# A nanobody against a Chlamydiota CdiI domain protein

An arginine in a loop marked this site on the target, a CdiI immunity protein domain-containing protein from Chlamydiota. The starting nanobody gathered around it with hydrogen bonds and close packing. Every structure and binding effect described here came from computation, and none from measurement.

Target sequence: MLDNQEDNFSIFIASVPDREKCVCEIFFNRFQWAEISQEEEEIIIQFYSHPSQDYWEFSLDEALATLLKAKERFLSE

Starting nanobody: DVQLVESGGGLVQPGGSLRLSCVASGFNDYPRGQGWVRQAPGKGLEWVSYIYLMNKDNYADSVEGRFAISRDNAKNTLYLQMNRLKPEDTAVYYCAKEYENSDFRGQPGFKIAGQGTQVTVSS

Co-folded model of the target and the binder:
Amino acid sequence: MLDNQEDNFSIFIASVPDREKCVCEIFFNRFQWAEISQEEEEIIIQFYSHPSQDYWEFSLDEALATLLKAKERFLSE
Amino acid sequence: DVQLVESGGGLVQPGGSLRLSCVASGFNDYPRGQGWVRQAPGKGLEWVSYIYLMNKDNYADSVEGRFAISRDNAKNTLYLQMNRLKPEDTAVYYCAKEYENSDFRGQPGFKIAGQGTQVTVSS
């Protein structure tokens, strides 16, 4: 689970009531940035707006690495 | 099958208080870590508070000092005491627990199994 951490991405595999299959949740700090799911043949990603800002702002390299890591974890499941 | 039932939400004026409960039933399970996640309309999830085995409480900056998480192991119930509520606390609140087993093959994960409880803070 999340700690009192400085700016950081977190990746979780999650079981949620509205999905048949597990999903991959991607957080920046405590806020969900994205969700990877596959209810049909296509794997999709949903991006959420920042809850209090007009935009997300974080490291490009860290965001790219996080997306690749999240995809790898999702596919290995 | 474990069920998580959230309750205690409602409509409250700014400055008010609510206490949320999350009762686990249907399967005798002792979760190692539990927390509260909230979802405002049209937004993603936000981790609000988490309690882990080492009794270290963790809170979002926006609720620090106003919310208190606690657990009654005898009742298998997790609580969230919410004080000095603000309109931005309006959300559906879900109980989440660390997933315990091989279903995630040792990867970090959590489960939300309940329908949540609505908290609305409005004049």

Residues are numbered sequentially along each chain, without an antibody numbering scheme. The arginine, target R30, met binder W47, N58, Y59 and A60, while binder P108, F110 and I112 paired their backbones with the target strand carrying I13 and S15. Each variant was made from the working design, the best-ranked binder up to that point, and compared with it.

## Variant 1: F110N

F110N in the binder, compared with the starting design, produced far tighter predicted binding. The phenylalanine had rested against target F12, A14, E25 and F27, with backbone hydrogen bonds to I13 and S15. The smaller, polar asparagine instead hydrogen-bonded to target R73, on a helix.

The pose shifted as well. Binder L45 reached target E25, binder W47 reached target F12, and binder G109 paired with the backbone of target I13. Binder I112 left target S15 and P17, and binder K43 left target P51. The gain may have come from this broader reseating as much as from the new bond. F110N was carried forward.

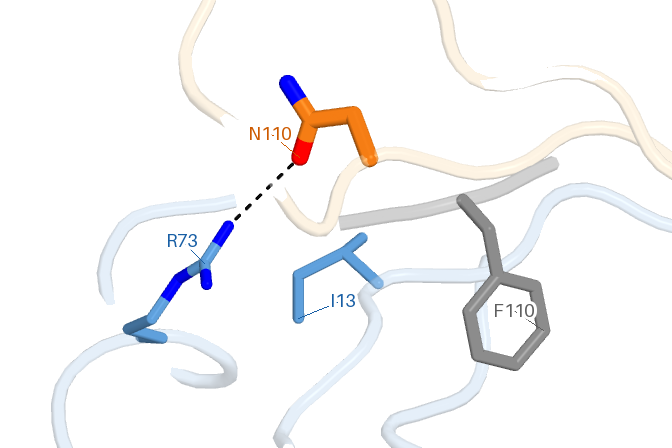
F110N near target I13 and R73, with the old binder laid onto the new pose, the old side chain gray, the new one orange and target residues blue. These views use one predicted model apiece and draw its polar contacts as dashes; the discussion ignores those that don't recur across predictions.

## Variant 2: Y50L and G109R

The Y50L and G109R variant probably bound far less strongly, as the prediction found no reliable pose. Binder Y50 had leaned on target L2, and binder G109 had bonded to the backbone of target I13. A long arginine may have crowded that strand, but the two effects could not be separated. Neither substitution was kept.

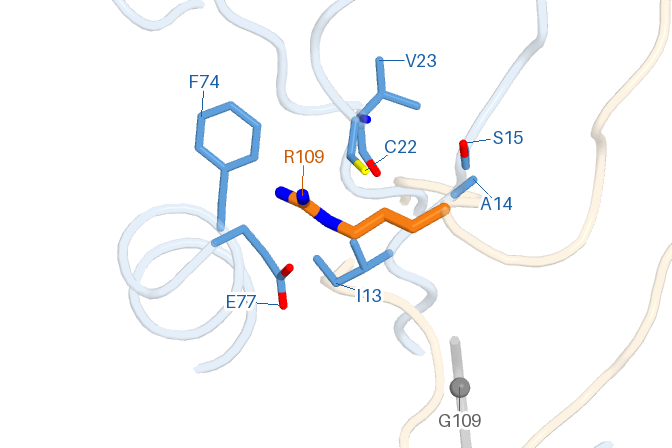
G109R laid onto the earlier pose, near target I13, A14, S15, C22, V23, F74 and E77.

## Variant 3: R105H

With R105H, the binder appeared in the model to hold the target more tightly. Neither residue made a lasting target contact, so direct interactions did not explain the gain. Binder G109 added a backbone hydrogen bond to target I11, suggesting an indirect effect on the binder loop's shape. R105H joined the working design.

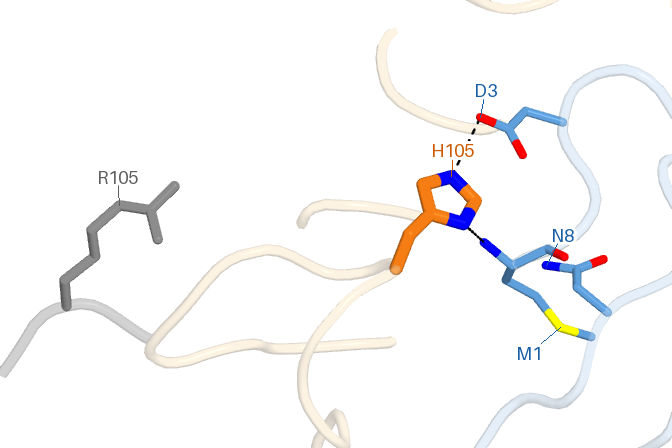
R105H with target M1, D3 and N8, the old binder laid onto the new pose.

## Variant 4: N58L

Once N58L was in the sequence, predicted affinity was far lower. Binder N58 had hydrogen-bonded to target R30, and the variant had no dependable pose. Leucine is similar in size but has no polar side-chain group, so it may have been a poor neighbour for the arginine. N58 stayed.

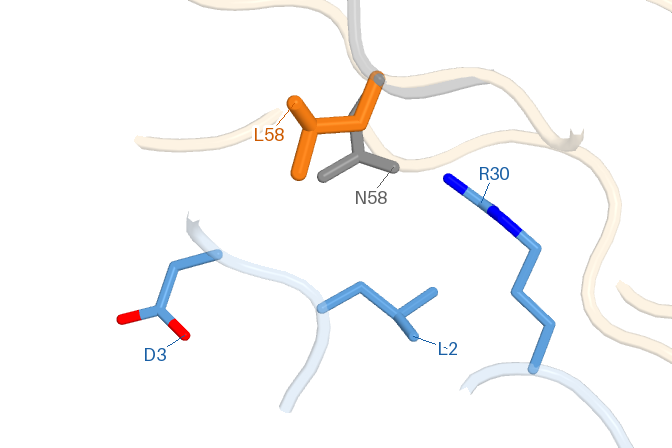
N58L laid onto the earlier pose, beside target L2, D3 and R30.

## Variant 5: Y59L

Put simply, Y59L made the modelled binder stick less tightly. Both residues made a backbone hydrogen bond to target R30, so the contacts left the decline unexplained. The substitution was dropped.

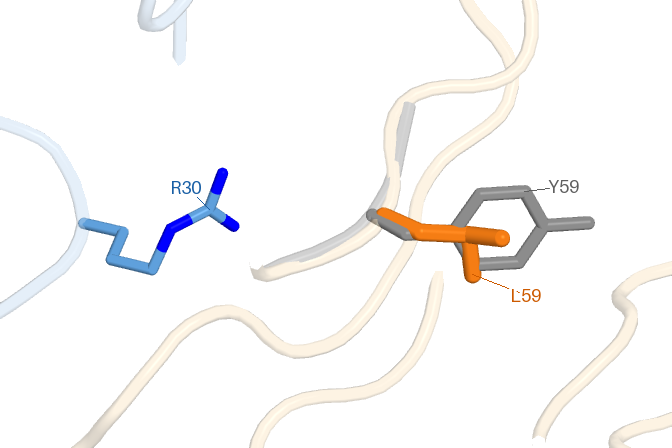
Y59L beside target R30.

## Variant 6: E98D and N110Q

E98D and N110Q, compared with the working design, produced far looser predicted binding and no trustworthy pose. Binder E98 had lain against target F12, and binder N110 had bonded to target R73. Both substitutions preserved the functional group while changing its reach, one shorter and one longer. Length therefore seemed to matter at one or both positions, and neither change was kept.

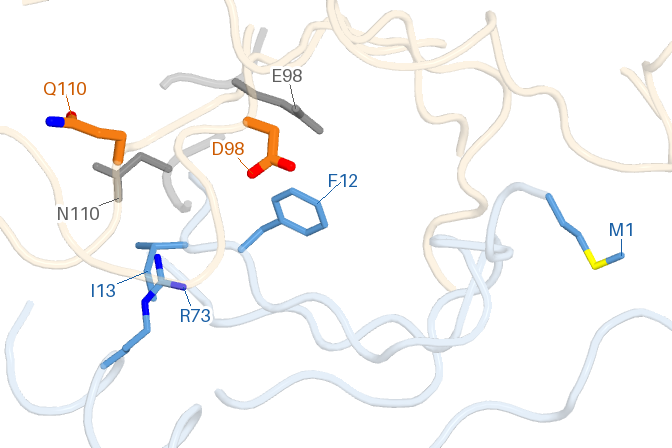
E98D and N110Q with target M1, F12, I13 and R73.

## Variant 7: H105Y

The H105Y variant was predicted to bind less strongly. Tyrosine, like histidine, had no persistent partner on the target, but binder K111 lost its contact with target A14. The larger ring may have disturbed the loop from a distance. H105 remained.

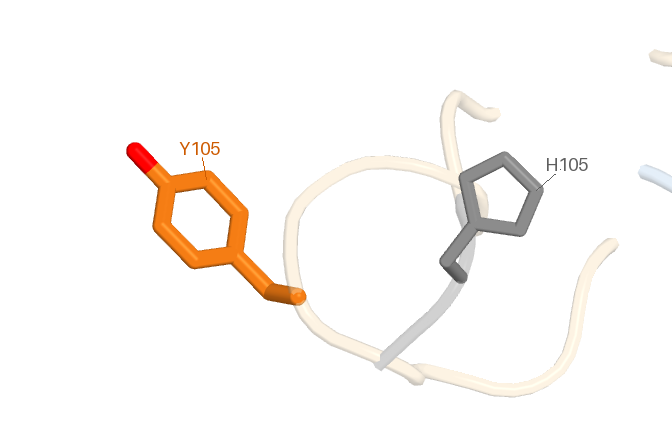
H105Y, the old binder laid onto the new pose, with no target residue near enough to draw.

## Variant 8: K111V

With K111V, the binder appeared to bind far less tightly, and its computed placement became uncertain. Binder K111 had lain along target F12 and A14, paired its backbone with I13 and S15, and formed a salt bridge with E25. Short, branched valine offers neither that reach nor the charge, which probably accounted for the loss. K111 was retained.

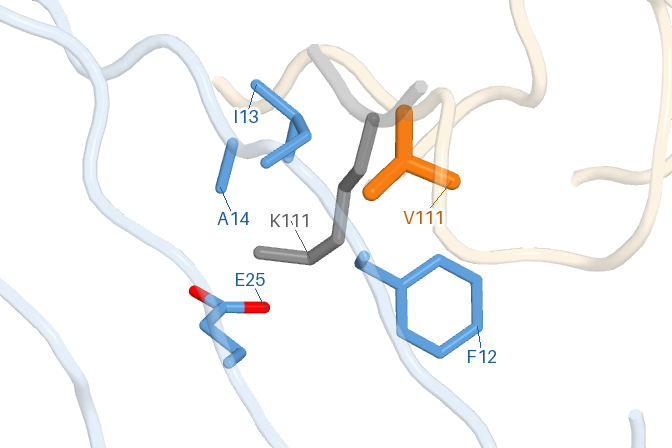
K111V laid onto the earlier pose, among target F12, I13, A14 and E25.

## Variant 9: E98I and F104G

Once E98I and F104G were in the sequence, expected affinity was far lower, with no credible pose. Binder E98 had touched target F12, whereas binder F104 had no steady partner on the target. Isoleucine's branching might have fitted poorly, or glycine might have loosened the loop. Both were discarded.

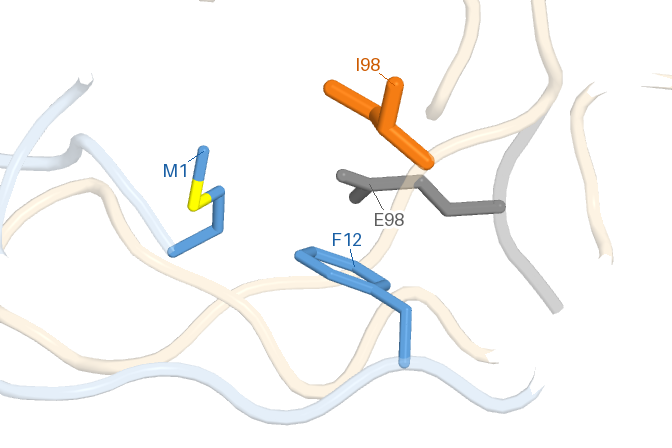
E98I laid onto the earlier pose, near target M1 and F12.

## Variant 10: E98F and G109K

In short, E98F and G109K made the binder stick far less tightly in the prediction, which could not place it reliably. The first put a bulky ring where binder E98 had met target F12. The second added a long side chain where binder G109 had bonded to the backbones of target I11 and I13. Either could have caused crowding, and neither was carried forward.

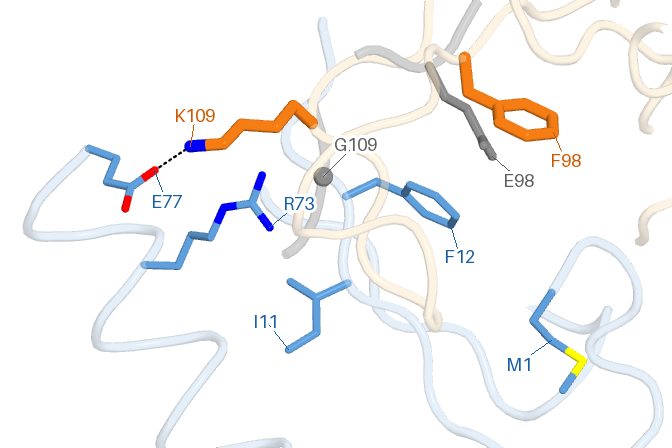
G109K and E98F with target M1, I11, F12, R73 and E77.

## Variant 11: N110P

N110P, set against the working design, gave far looser computed binding and an unresolved pose. Proline could not reproduce the asparagine's hydrogen bond to target R73. It also lacks a backbone NH and constrains the chain, which may have upset the strand pairing on either side. N110 stayed.

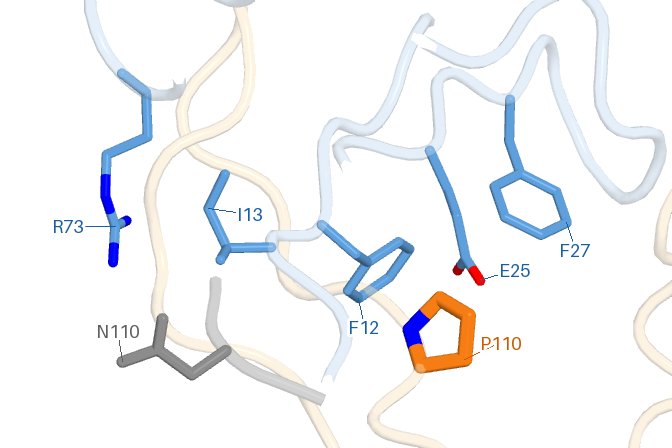
N110P laid onto the earlier pose, with target F12, I13, E25, F27 and R73.

## Variant 12: G109E

The G109E variant probably bound far less strongly, with no convincing pose in the model. Here position 109 changed alone, so the loss belonged to it. Glycine had paired closely with target I11 and I13, and there may have been too little room for a long, charged side chain. The working design was unchanged.

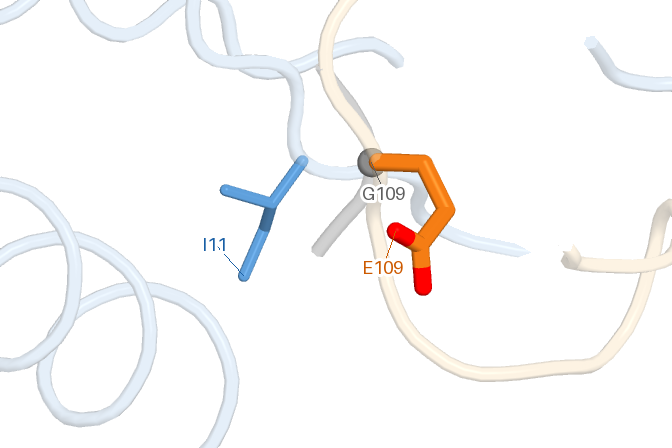
G109E beside target I11.

## Variant 13: H105N

With H105N, the modelled binder appeared to hold the target less tightly. Neither residue engaged the target steadily. Histidine had now outranked arginine, tyrosine and asparagine, for reasons the contacts did not reveal, and it was kept.

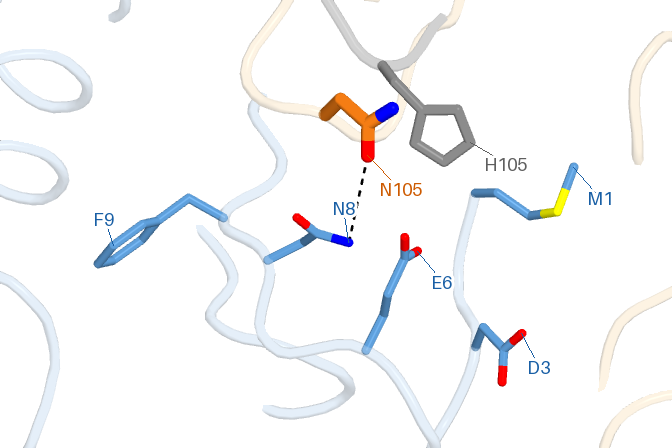
H105N with target M1, D3, E6, N8 and F9.

## Variant 14: K111D

Once K111D was in place, predicted affinity was far lower, and no reliable complex emerged. Aspartate put a short, negative side chain where lysine had formed its salt bridge with target E25. Repulsion may have added to the loss of reach, although neutral valine had also fared badly. The lysine stayed.

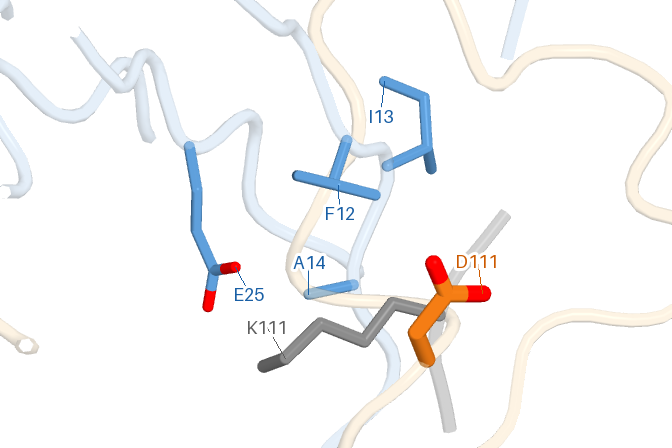
K111D laid onto the earlier pose, among target F12, I13, A14 and E25.

## Variant 15: K111Q

Put simply, K111Q was predicted to make the binder stick far less tightly, and its pose was uncertain. Glutamine keeps much of lysine's length but cannot form a salt bridge with target E25. Together with valine and aspartate, it suggested that the positive charge mattered. K111Q was set aside.

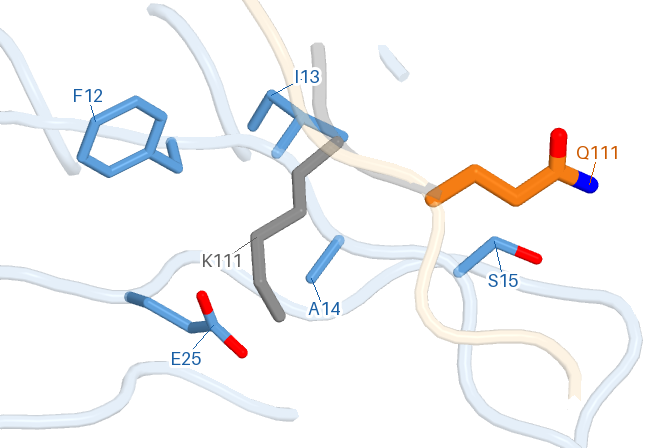
K111Q with target F12, I13, A14, S15 and E25.

## Variant 16: Y59D and G109S

Y59D and G109S, compared with the working design, produced tighter predicted binding. Binder D59 gave up the backbone hydrogen bond to target R30. Binder S109 lost glycine's backbone bonds and only grazed target I13, A14, S15 and C22.

The pose shifted, and target R30 traded its contacts with binder N58 and A60 for a salt bridge with binder E46. Binder Y52 hydrogen-bonded to the backbone of target M1, and binder D61 settled against target L2. These gains plausibly outweighed the losses, though neither substitution could be credited alone. Both were carried forward.

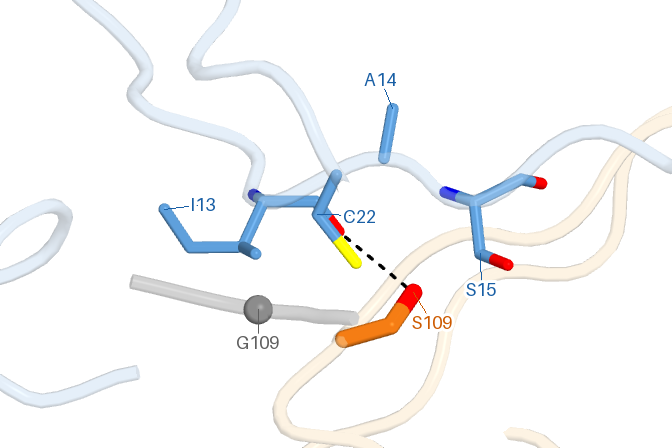
G109S near target I13, A14, S15 and C22, the old binder laid onto the new pose.

## Variant 17: P108G

The P108G variant was expected to bind about as strongly as the working design. Proline had only brushed target I13 and E77, and glycine made similarly faint contact with target I11 and R73. The ring seemed to contribute little in this pose, and P108 was left in place.

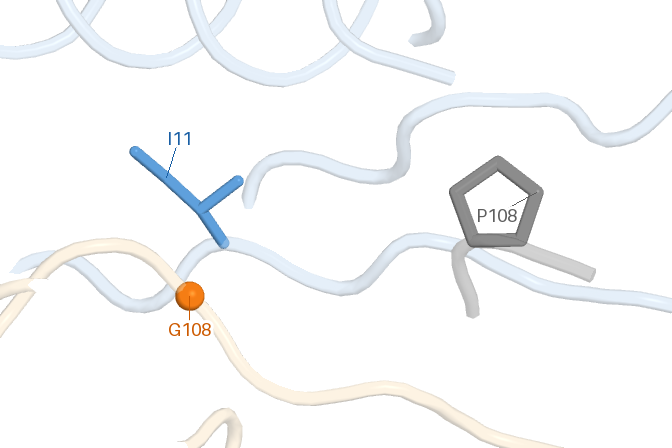
P108G near target I11, the old binder laid onto the new pose.

## The best design and what the target favored

The best design was variant 16, carrying Y59D, R105H, G109S and F110N. It ranked far above the start, and its interface was predicted with confidence.

Final nanobody: DVQLVESGGGLVQPGGSLRLSCVASGFNDYPRGQGWVRQAPGKGLEWVSYIYLMNKDNDADSVEGRFAISRDNAKNTLYLQMNRLKPEDTAVYYCAKEYENSDFHGQPSNKIAGQGTQVTVSS

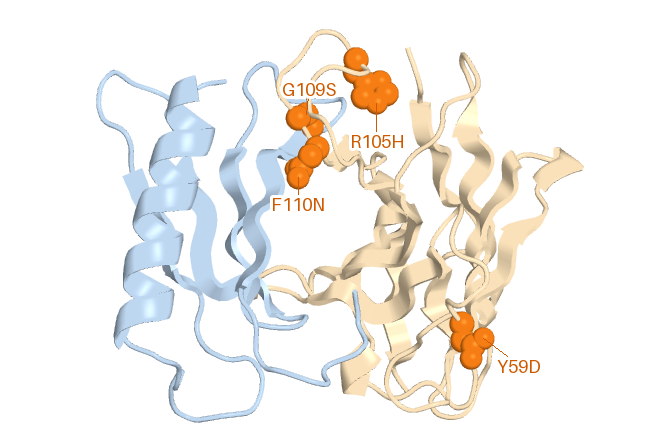
The whole final complex, with the target pale blue, the binder pale orange and side chains that differ from the start as orange spheres.

The predictions favored a binder that paired its backbone with the target strand at I13 and S15. Binder position 111 called for lysine, long enough to lie across target F12 and A14 and charged to meet E25. Position 110 favored a small, polar asparagine, which ended up hydrogen-bonded to the backbone of target I13.

Binder L45 and W47 supplied hydrophobic cover for target F27 and backbone bonds to Q32 and R30, while acidic binder E46 met the arginine's charge. These positions were never varied, so their roles rested on modelled contacts alone. Binder Y50 and E98 covered target M1 and, respectively, L2 and F12, but were changed only alongside other positions.

The predictions also favored histidine at binder position 105 and the pairing of D59 with a small serine at 109. They argued against long, charged side chains at 109, phenylalanine or proline at 110, leucine at 58 or 59, and loss of the positive charge at 111.